Researcher: The target is a DUF2442 domain-containing protein from Burkholderiales. Its site consists mainly of strands, with neighbouring loop and helix residues.

Target sequence: MPIKARPFGCQEQFDWGADIHSVSYDGRLSIRVLRNRNRDDGIEVTFSQIDGFRLLDEVPLAEYWIAEDFPSGYPVLEVFDGGWAKEETARLGYTEQQREWMIVTAGACVSVFSKHEPEIHDAVWPAKV

Starting minibinder, 65 residues: MKKKYRSVKLENAELIEEGEDYEIYELPPGSEIEVFLGDIKYKLEISVFPGEEKIIIRIRAEEIN

Here is the predicted structure of the unmutated complex.
Amino acid sequence: MPIKARPFGCQEQFDWGADIHSVSYDGRLSIRVLRNRNRDDGIEVTFSQIDGFRLLDEVPLAEYWIAEDFPSGYPVLEVFDGGWAKEETARLGYTEQQREWMIVTAGACVSVFSKHEPEIHDAVWPAKV
Amino acid sequence: MKKKYRSVKLENAELIEEGEDYEIYELPPGSEIEVFLGDIKYKLEISVFPGEEKIIIRIRAEEIN
């Protein structure tokens, strides 16, 4: 079944060069997304509480991208069908009703289980490497 | 332009399971985890499940050649 998701909190579409700068967890989850790997600005997506997150270090599978209404280019999505929740339910029996969020770039993505909406704001920081 | 890479900072982690292309670690509750953008020698899947008694981390890696 294809993933079904809708944009949340950021109406700007990022280009193909966008990438995940960093992911930090210290009781709160913070995800920094560069508008482009050559820039020093982007968005910071913060979850006050999570039940899990997954970083995939590659372009998402084609079946995700061919979903009828997949909102390409938007960095933050709420997933309401399919996605990581479905995979983990099949693998580990994880069946709690969770809100699932996805932070997406062409080169990597982060899936998040959280009952709370993330906070999103513009930020500036040096690009690593 | 230099390619960015990712690294994972795991302090006080205990390896509790290891397979062909994956490792599973256990960390105390309240541990900090950071993953940084950087050059990637591996395609990574990092899954983190915090809990009341421990944090479970699953890392899968495939070497890029």

Modeller: All structures and outcomes here are predictions, untested by experiment. Binder strands 4 and 5 initially pair with target strands through backbone hydrogen bonds. Each variant is compared with the reference, the best design so far.

Researcher: What do the binder replacements p.Glu45Leu and p.Ile46Tyr do?

Modeller: The variant ranks lower. On strand 5, Glu45 lies against target Arg54 and Leu56, while Ile46 pairs with target Leu55. The variant has no reliable placement; lost charge or added bulk could be responsible.

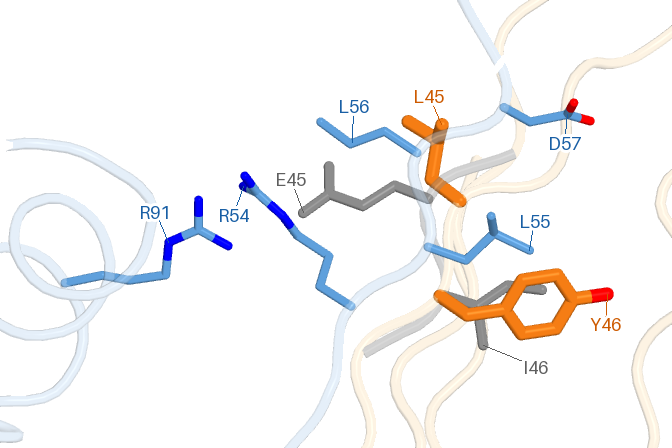
Replacements p.Glu45Leu and p.Ile46Tyr overlaid on the reference pose, with old side chains gray, new ones orange, and target residues including Arg54 and Leu55 blue. Throughout, dashed lines are the polar contacts of just the one model drawn; only those that persist from model to model count as bonds in the text.

Researcher: And p.Val35Met with p.Arg58Asp?

Modeller: The rank barely moves, so the reference stays. The binder sits differently: position 35 on strand 4 switches backbone partner from target Val23 to Phe53, and position 58 loses its salt bridge to target Glu88.

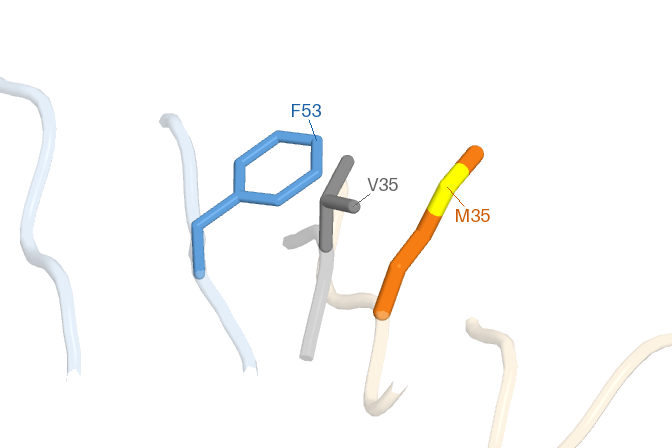
Replacement p.Val35Met near target Phe53, with the old binder overlaid on the new pose.

Researcher: What about p.Val48Trp?

Modeller: It is expected to hurt. Val48 both pairs with and rests against target Phe53. Tryptophan leaves the pose uncertain, suggesting too little room for its large ring.

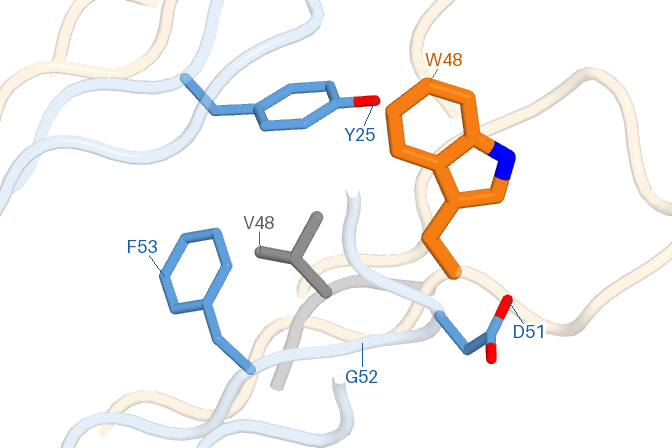
Replacement p.Val48Trp overlaid on the reference pose near target Tyr25 and Phe53.

Researcher: How do p.Leu37Glu, p.Leu44Ile and p.Ser47Glu fare?

Modeller: Together they rank lower, with no dependable pose. Loop residue Leu37 contacts target Asp19, Ile20 and His21; binder Leu44 pairs with target Asp57; binder Ser47 only grazes the site. A carboxylate near target Asp19 may be repelled, though no replacement is isolated.

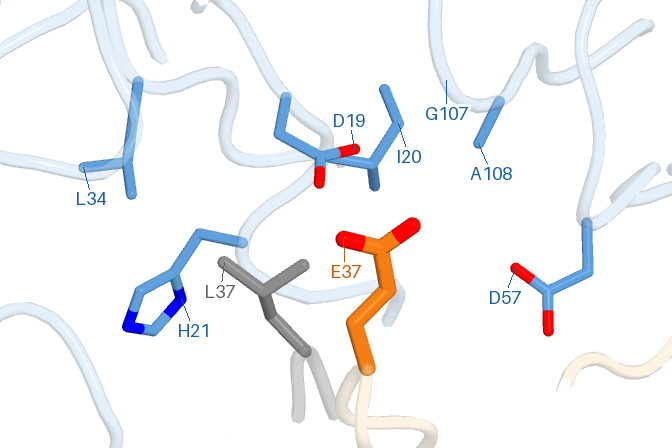
Replacement p.Leu37Glu overlaid on the reference pose near target Asp19, Ile20 and His21.

Researcher: And p.Ile40Gly, p.Val48Ile and p.Phe49Ile?

Modeller: Binding is less likely, by the model. The original side chains meet target Asp57, Phe53 and Trp84, respectively. Reshaping all three may disturb the fit, and the variant cannot be placed reliably.

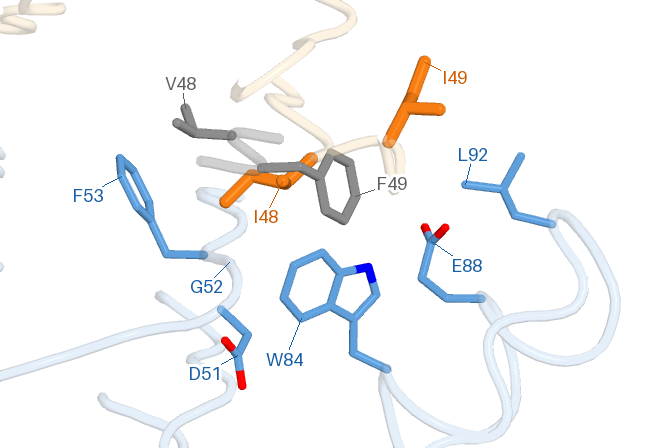
Replacements p.Val48Ile and p.Phe49Ile overlaid on the reference pose near target Phe53 and Trp84.

Researcher: What of p.Ile40Tyr, p.Phe49Arg and p.Pro50Ser?

Modeller: This variant ranks lower, its pose unresolved. Binder Ile40 touches target Asp57, Phe49 meets target Trp84, and Pro50 sits against target Tyr25 and Ile50. Polar replacements may suit those last two hydrophobic patches poorly.

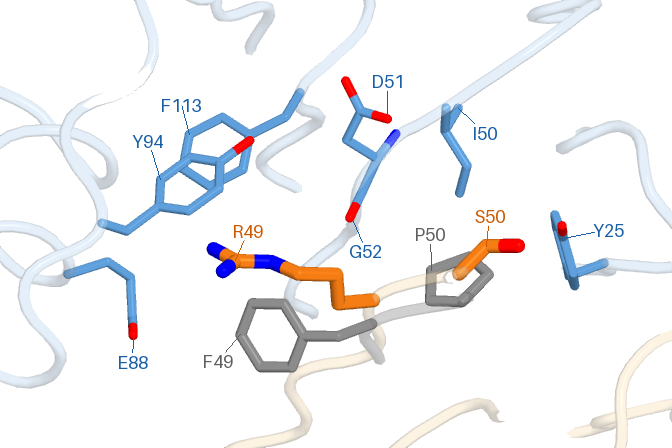
Replacements p.Phe49Arg and p.Pro50Ser overlaid on the reference pose near target Tyr25, Ile50 and Glu88.

Researcher: And p.Phe49Ile alone?

Modeller: It is expected to hurt. Without the phenyl ring against target Trp84, no clear pose emerges, so this particular reference seems to depend on that aromatic contact.

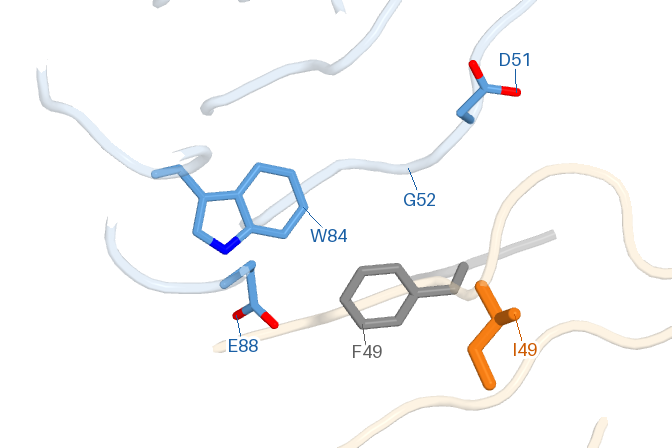
Replacement p.Phe49Ile overlaid on the reference pose near target Trp84 and Glu88.

Researcher: What does p.Arg58Asn do?

Modeller: It lowers the rank. Arg58, on strand 6, forms a salt bridge with target Glu88, despite the target's nearby Arg91. Neutral asparagine cannot keep that bridge, which may explain why this pose becomes uncertain.

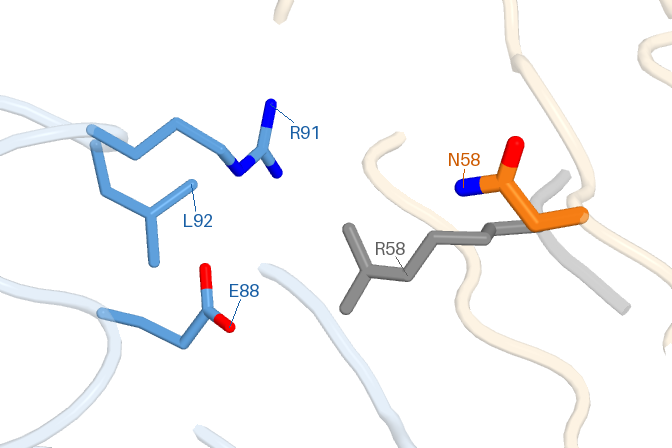
Replacement p.Arg58Asn near target Glu88, Arg91 and Leu92.

Researcher: And p.Pro50Val?

Modeller: It ranks higher and becomes the reference. Valine keeps the contacts with target Tyr25 and Ile50, adding packing and a backbone hydrogen bond with target Asp51. Unlike proline, it has a backbone NH and favors strands, so it plausibly extends the pairing. Binder Arg60 also no longer sits close to the like-charged target Arg91.

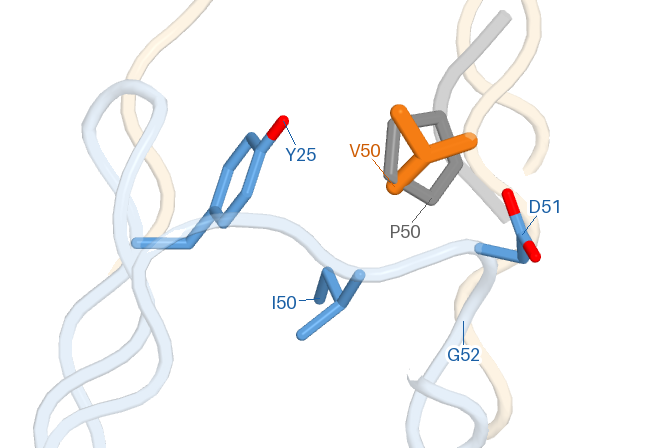
Replacement p.Pro50Val near target Tyr25, Ile50 and Asp51.

Researcher: How about p.Glu34Val with p.Leu44Tyr?

Modeller: That ranks far lower, with no trustworthy pose. Binder Glu34 only brushes target Val23 and Ser24, whereas binder Leu44 pairs with target Asp57. Tyrosine might crowd that pairing, but either replacement could be responsible.

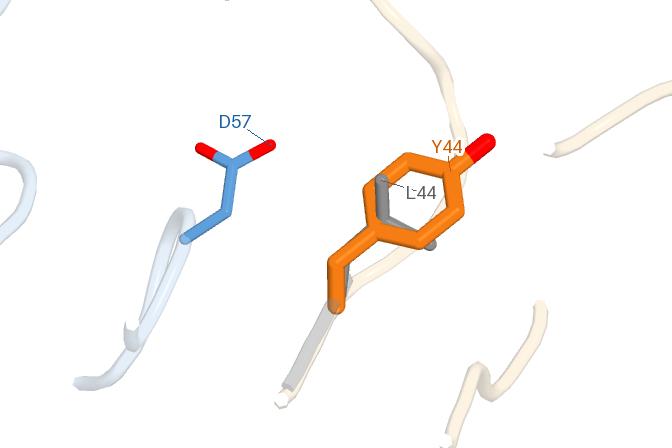
Replacement p.Leu44Tyr near target Asp57.

Researcher: And p.Glu34Leu with p.Glu45Ile?

Modeller: By the model, binding is much less likely. Glu34 is peripheral, Glu45 lies against target Arg54 and Leu56, and the variant's placement is unclear. Every variant so far that makes either glutamate hydrophobic falls, hinting that their polarity matters.

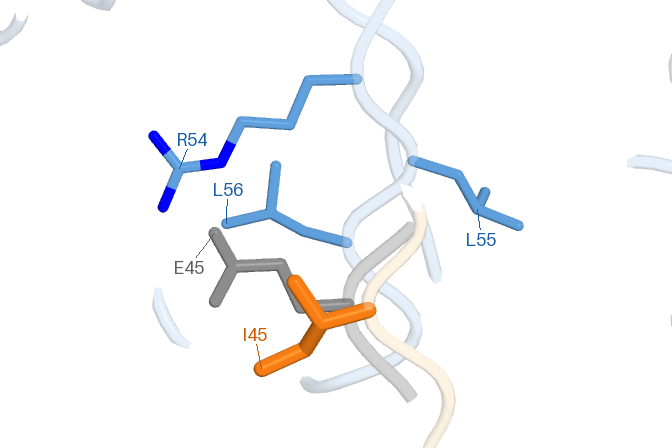
Replacement p.Glu45Ile near target Arg54, Leu55 and Leu56.

Researcher: What about p.Lys4Met and p.Glu32Lys?

Modeller: The pair is expected to help, and both carry forward. Loop position 32 still touches target Asp26, but lysine removes the meeting of two negative charges. That is the likelier cause, since position 4, in helix 1, makes no lasting target contact either way.

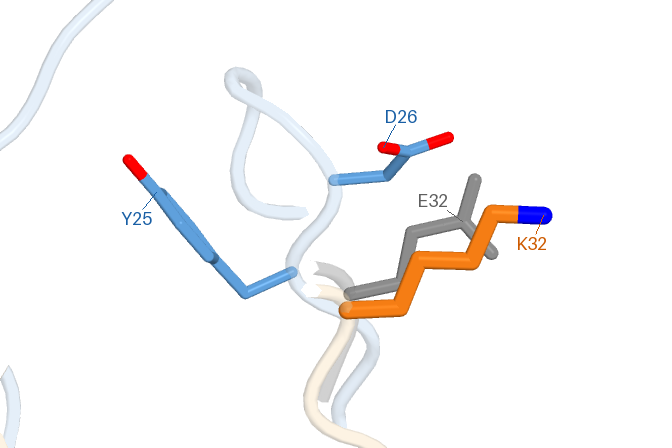
Replacement p.Glu32Lys near target Tyr25 and Asp26.

Researcher: And p.Phe36Asp with p.Ile64Leu?

Modeller: The variant ranks lower. On strand 4, Phe36 skims target His21 and Ser22, and aspartate only the histidine; position 64 has no steady contact. Binder Lys32 gains a salt bridge to target Asp26, and packing on target Leu55 increases, so the contacts do not explain the drop.

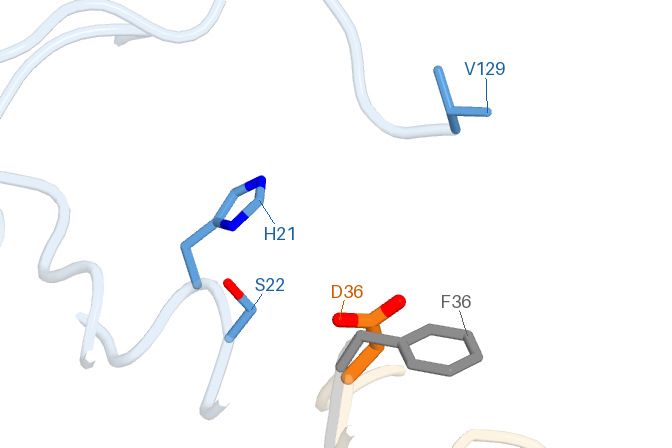
Replacement p.Phe36Asp near target His21 and Ser22.

Researcher: What does p.Ile40Leu do?

Modeller: It leaves the rank essentially unchanged and is not kept. In this design, neither side chain at that loop position steadily reaches the target.

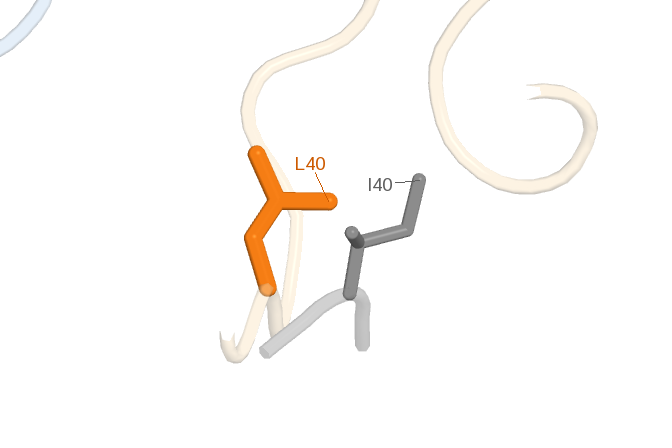
Replacement p.Ile40Leu, with no target residue close enough to draw.

Researcher: And p.Phe36Asp, p.Gly38Pro and p.Ser47Glu?

Modeller: They rank about level with the reference, which stays. Binder Asp36 and Pro38 make only glancing contacts. Glu47 leans on target Arg54 but approaches the negative target Glu88, which loses its bridge to binder Arg58. Binder Ile46 gains packing against target Leu55. Gains and losses may cancel.

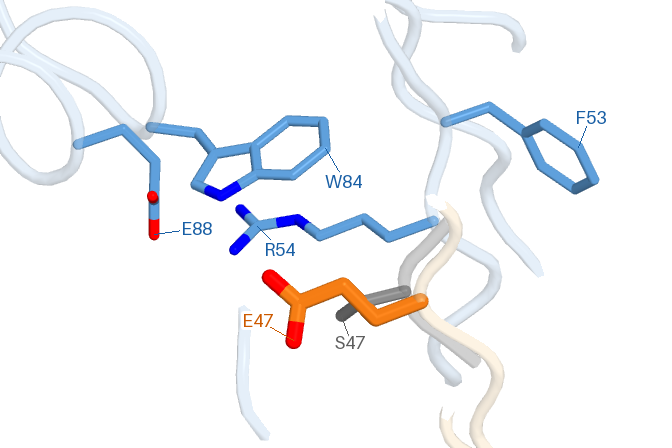
Replacement p.Ser47Glu near target Arg54, Trp84 and Glu88.

Researcher: How about p.Lys3Arg, p.Phe49Ile and p.Gly51Thr?

Modeller: The rank is similar, and none is kept. Positions 3 and 51 have no steady target contact. Ile49 meets target Trp84 and Leu92, while binder Arg58 loses its salt bridge. In this setting, an aliphatic side chain apparently can stand in for the ring.

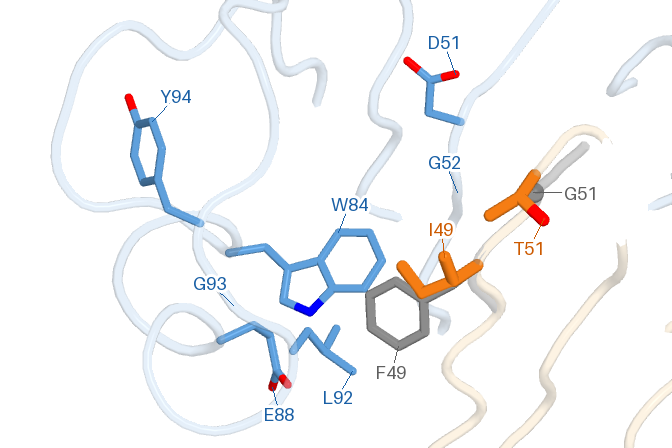
Replacements p.Phe49Ile and p.Gly51Thr near target Asp51, Trp84 and Leu92.

Researcher: And p.Ile33Val, p.Glu45Val and p.Val48Arg?

Modeller: They are expected to hurt greatly, leaving no credible pose. The original residues contact target Tyr25, Leu56 and Phe53, respectively, so both pairing strands are affected. Long, charged arginine may fit poorly against target Phe53, though its effect is not isolated.

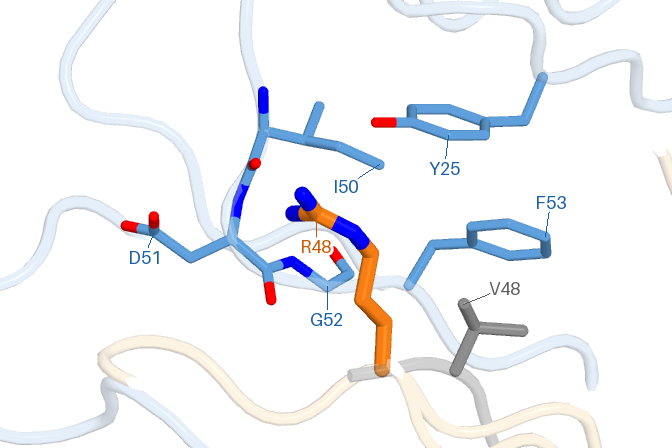
Replacement p.Val48Arg overlaid on the reference pose near target Tyr25 and Phe53.

Researcher: What about p.Ser47Glu, p.Gly51Ser and p.Ile57Ala?

Modeller: This variant is more likely to bind, by the model, and becomes the reference. Where serine made only light contact, Glu47 rests against target Arg54 and Trp84 and hydrogen-bonds to the latter. That may outweigh its closeness to target Glu88, the lost bridge from binder Arg58, and binder Ile33's lost packing on target Tyr25. Positions 51 and 57 lack steady target contacts but could act through the fold.

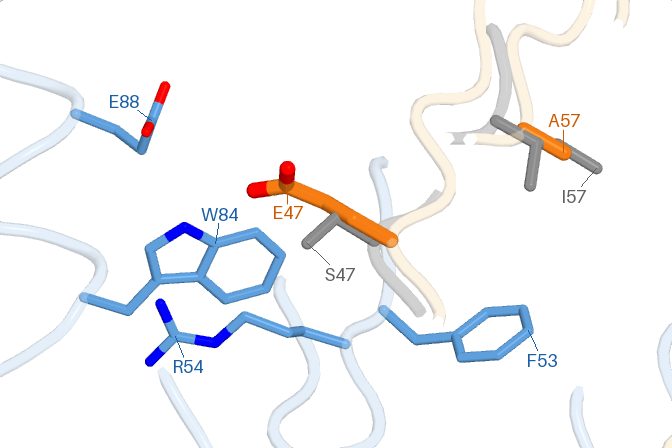
Replacements p.Ser47Glu and p.Ile57Ala, with target Arg54, Trp84 and Glu88.

Researcher: Which design is best overall?

Modeller: That one, ranking far higher than the start. It carries p.Lys4Met, p.Glu32Lys, p.Ser47Glu, p.Pro50Val, p.Gly51Ser and p.Ile57Ala, and its interface is confidently predicted.

Final sequence: MKKMYRSVKLENAELIEEGEDYEIYELPPGSKIEVFLGDIKYKLEIEVFVSEEKIIARIRAEEIN

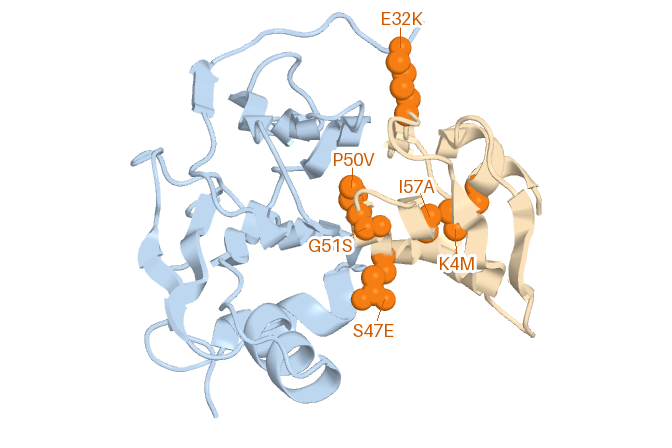
The final complex, with the target pale blue, the binder pale orange and changed side chains as orange spheres.

Researcher: What does this target want from a binder?

Modeller: The predictions favor backbone pairing along two edges: binder Ile33, Val35 and Leu37 with target Tyr25, Val23 and His21, and binder Ile46, Val48 and Val50 with target Leu55, Phe53 and Asp51. They favor compact hydrophobic residues at binder positions 48 and 50, and a hydrophobic one at 49 against target Trp84, most dependably phenylalanine.

Less certainly, since these replacements come in groups, they favor lysine at 32 beside target Asp26, glutamate at 47 when it reaches target Trp84, and keeping binder Glu34, Leu44 and Glu45. They argue against proline at 50, bulky side chains at 48 and, tentatively, acidic residues facing target Asp19 or Asp26.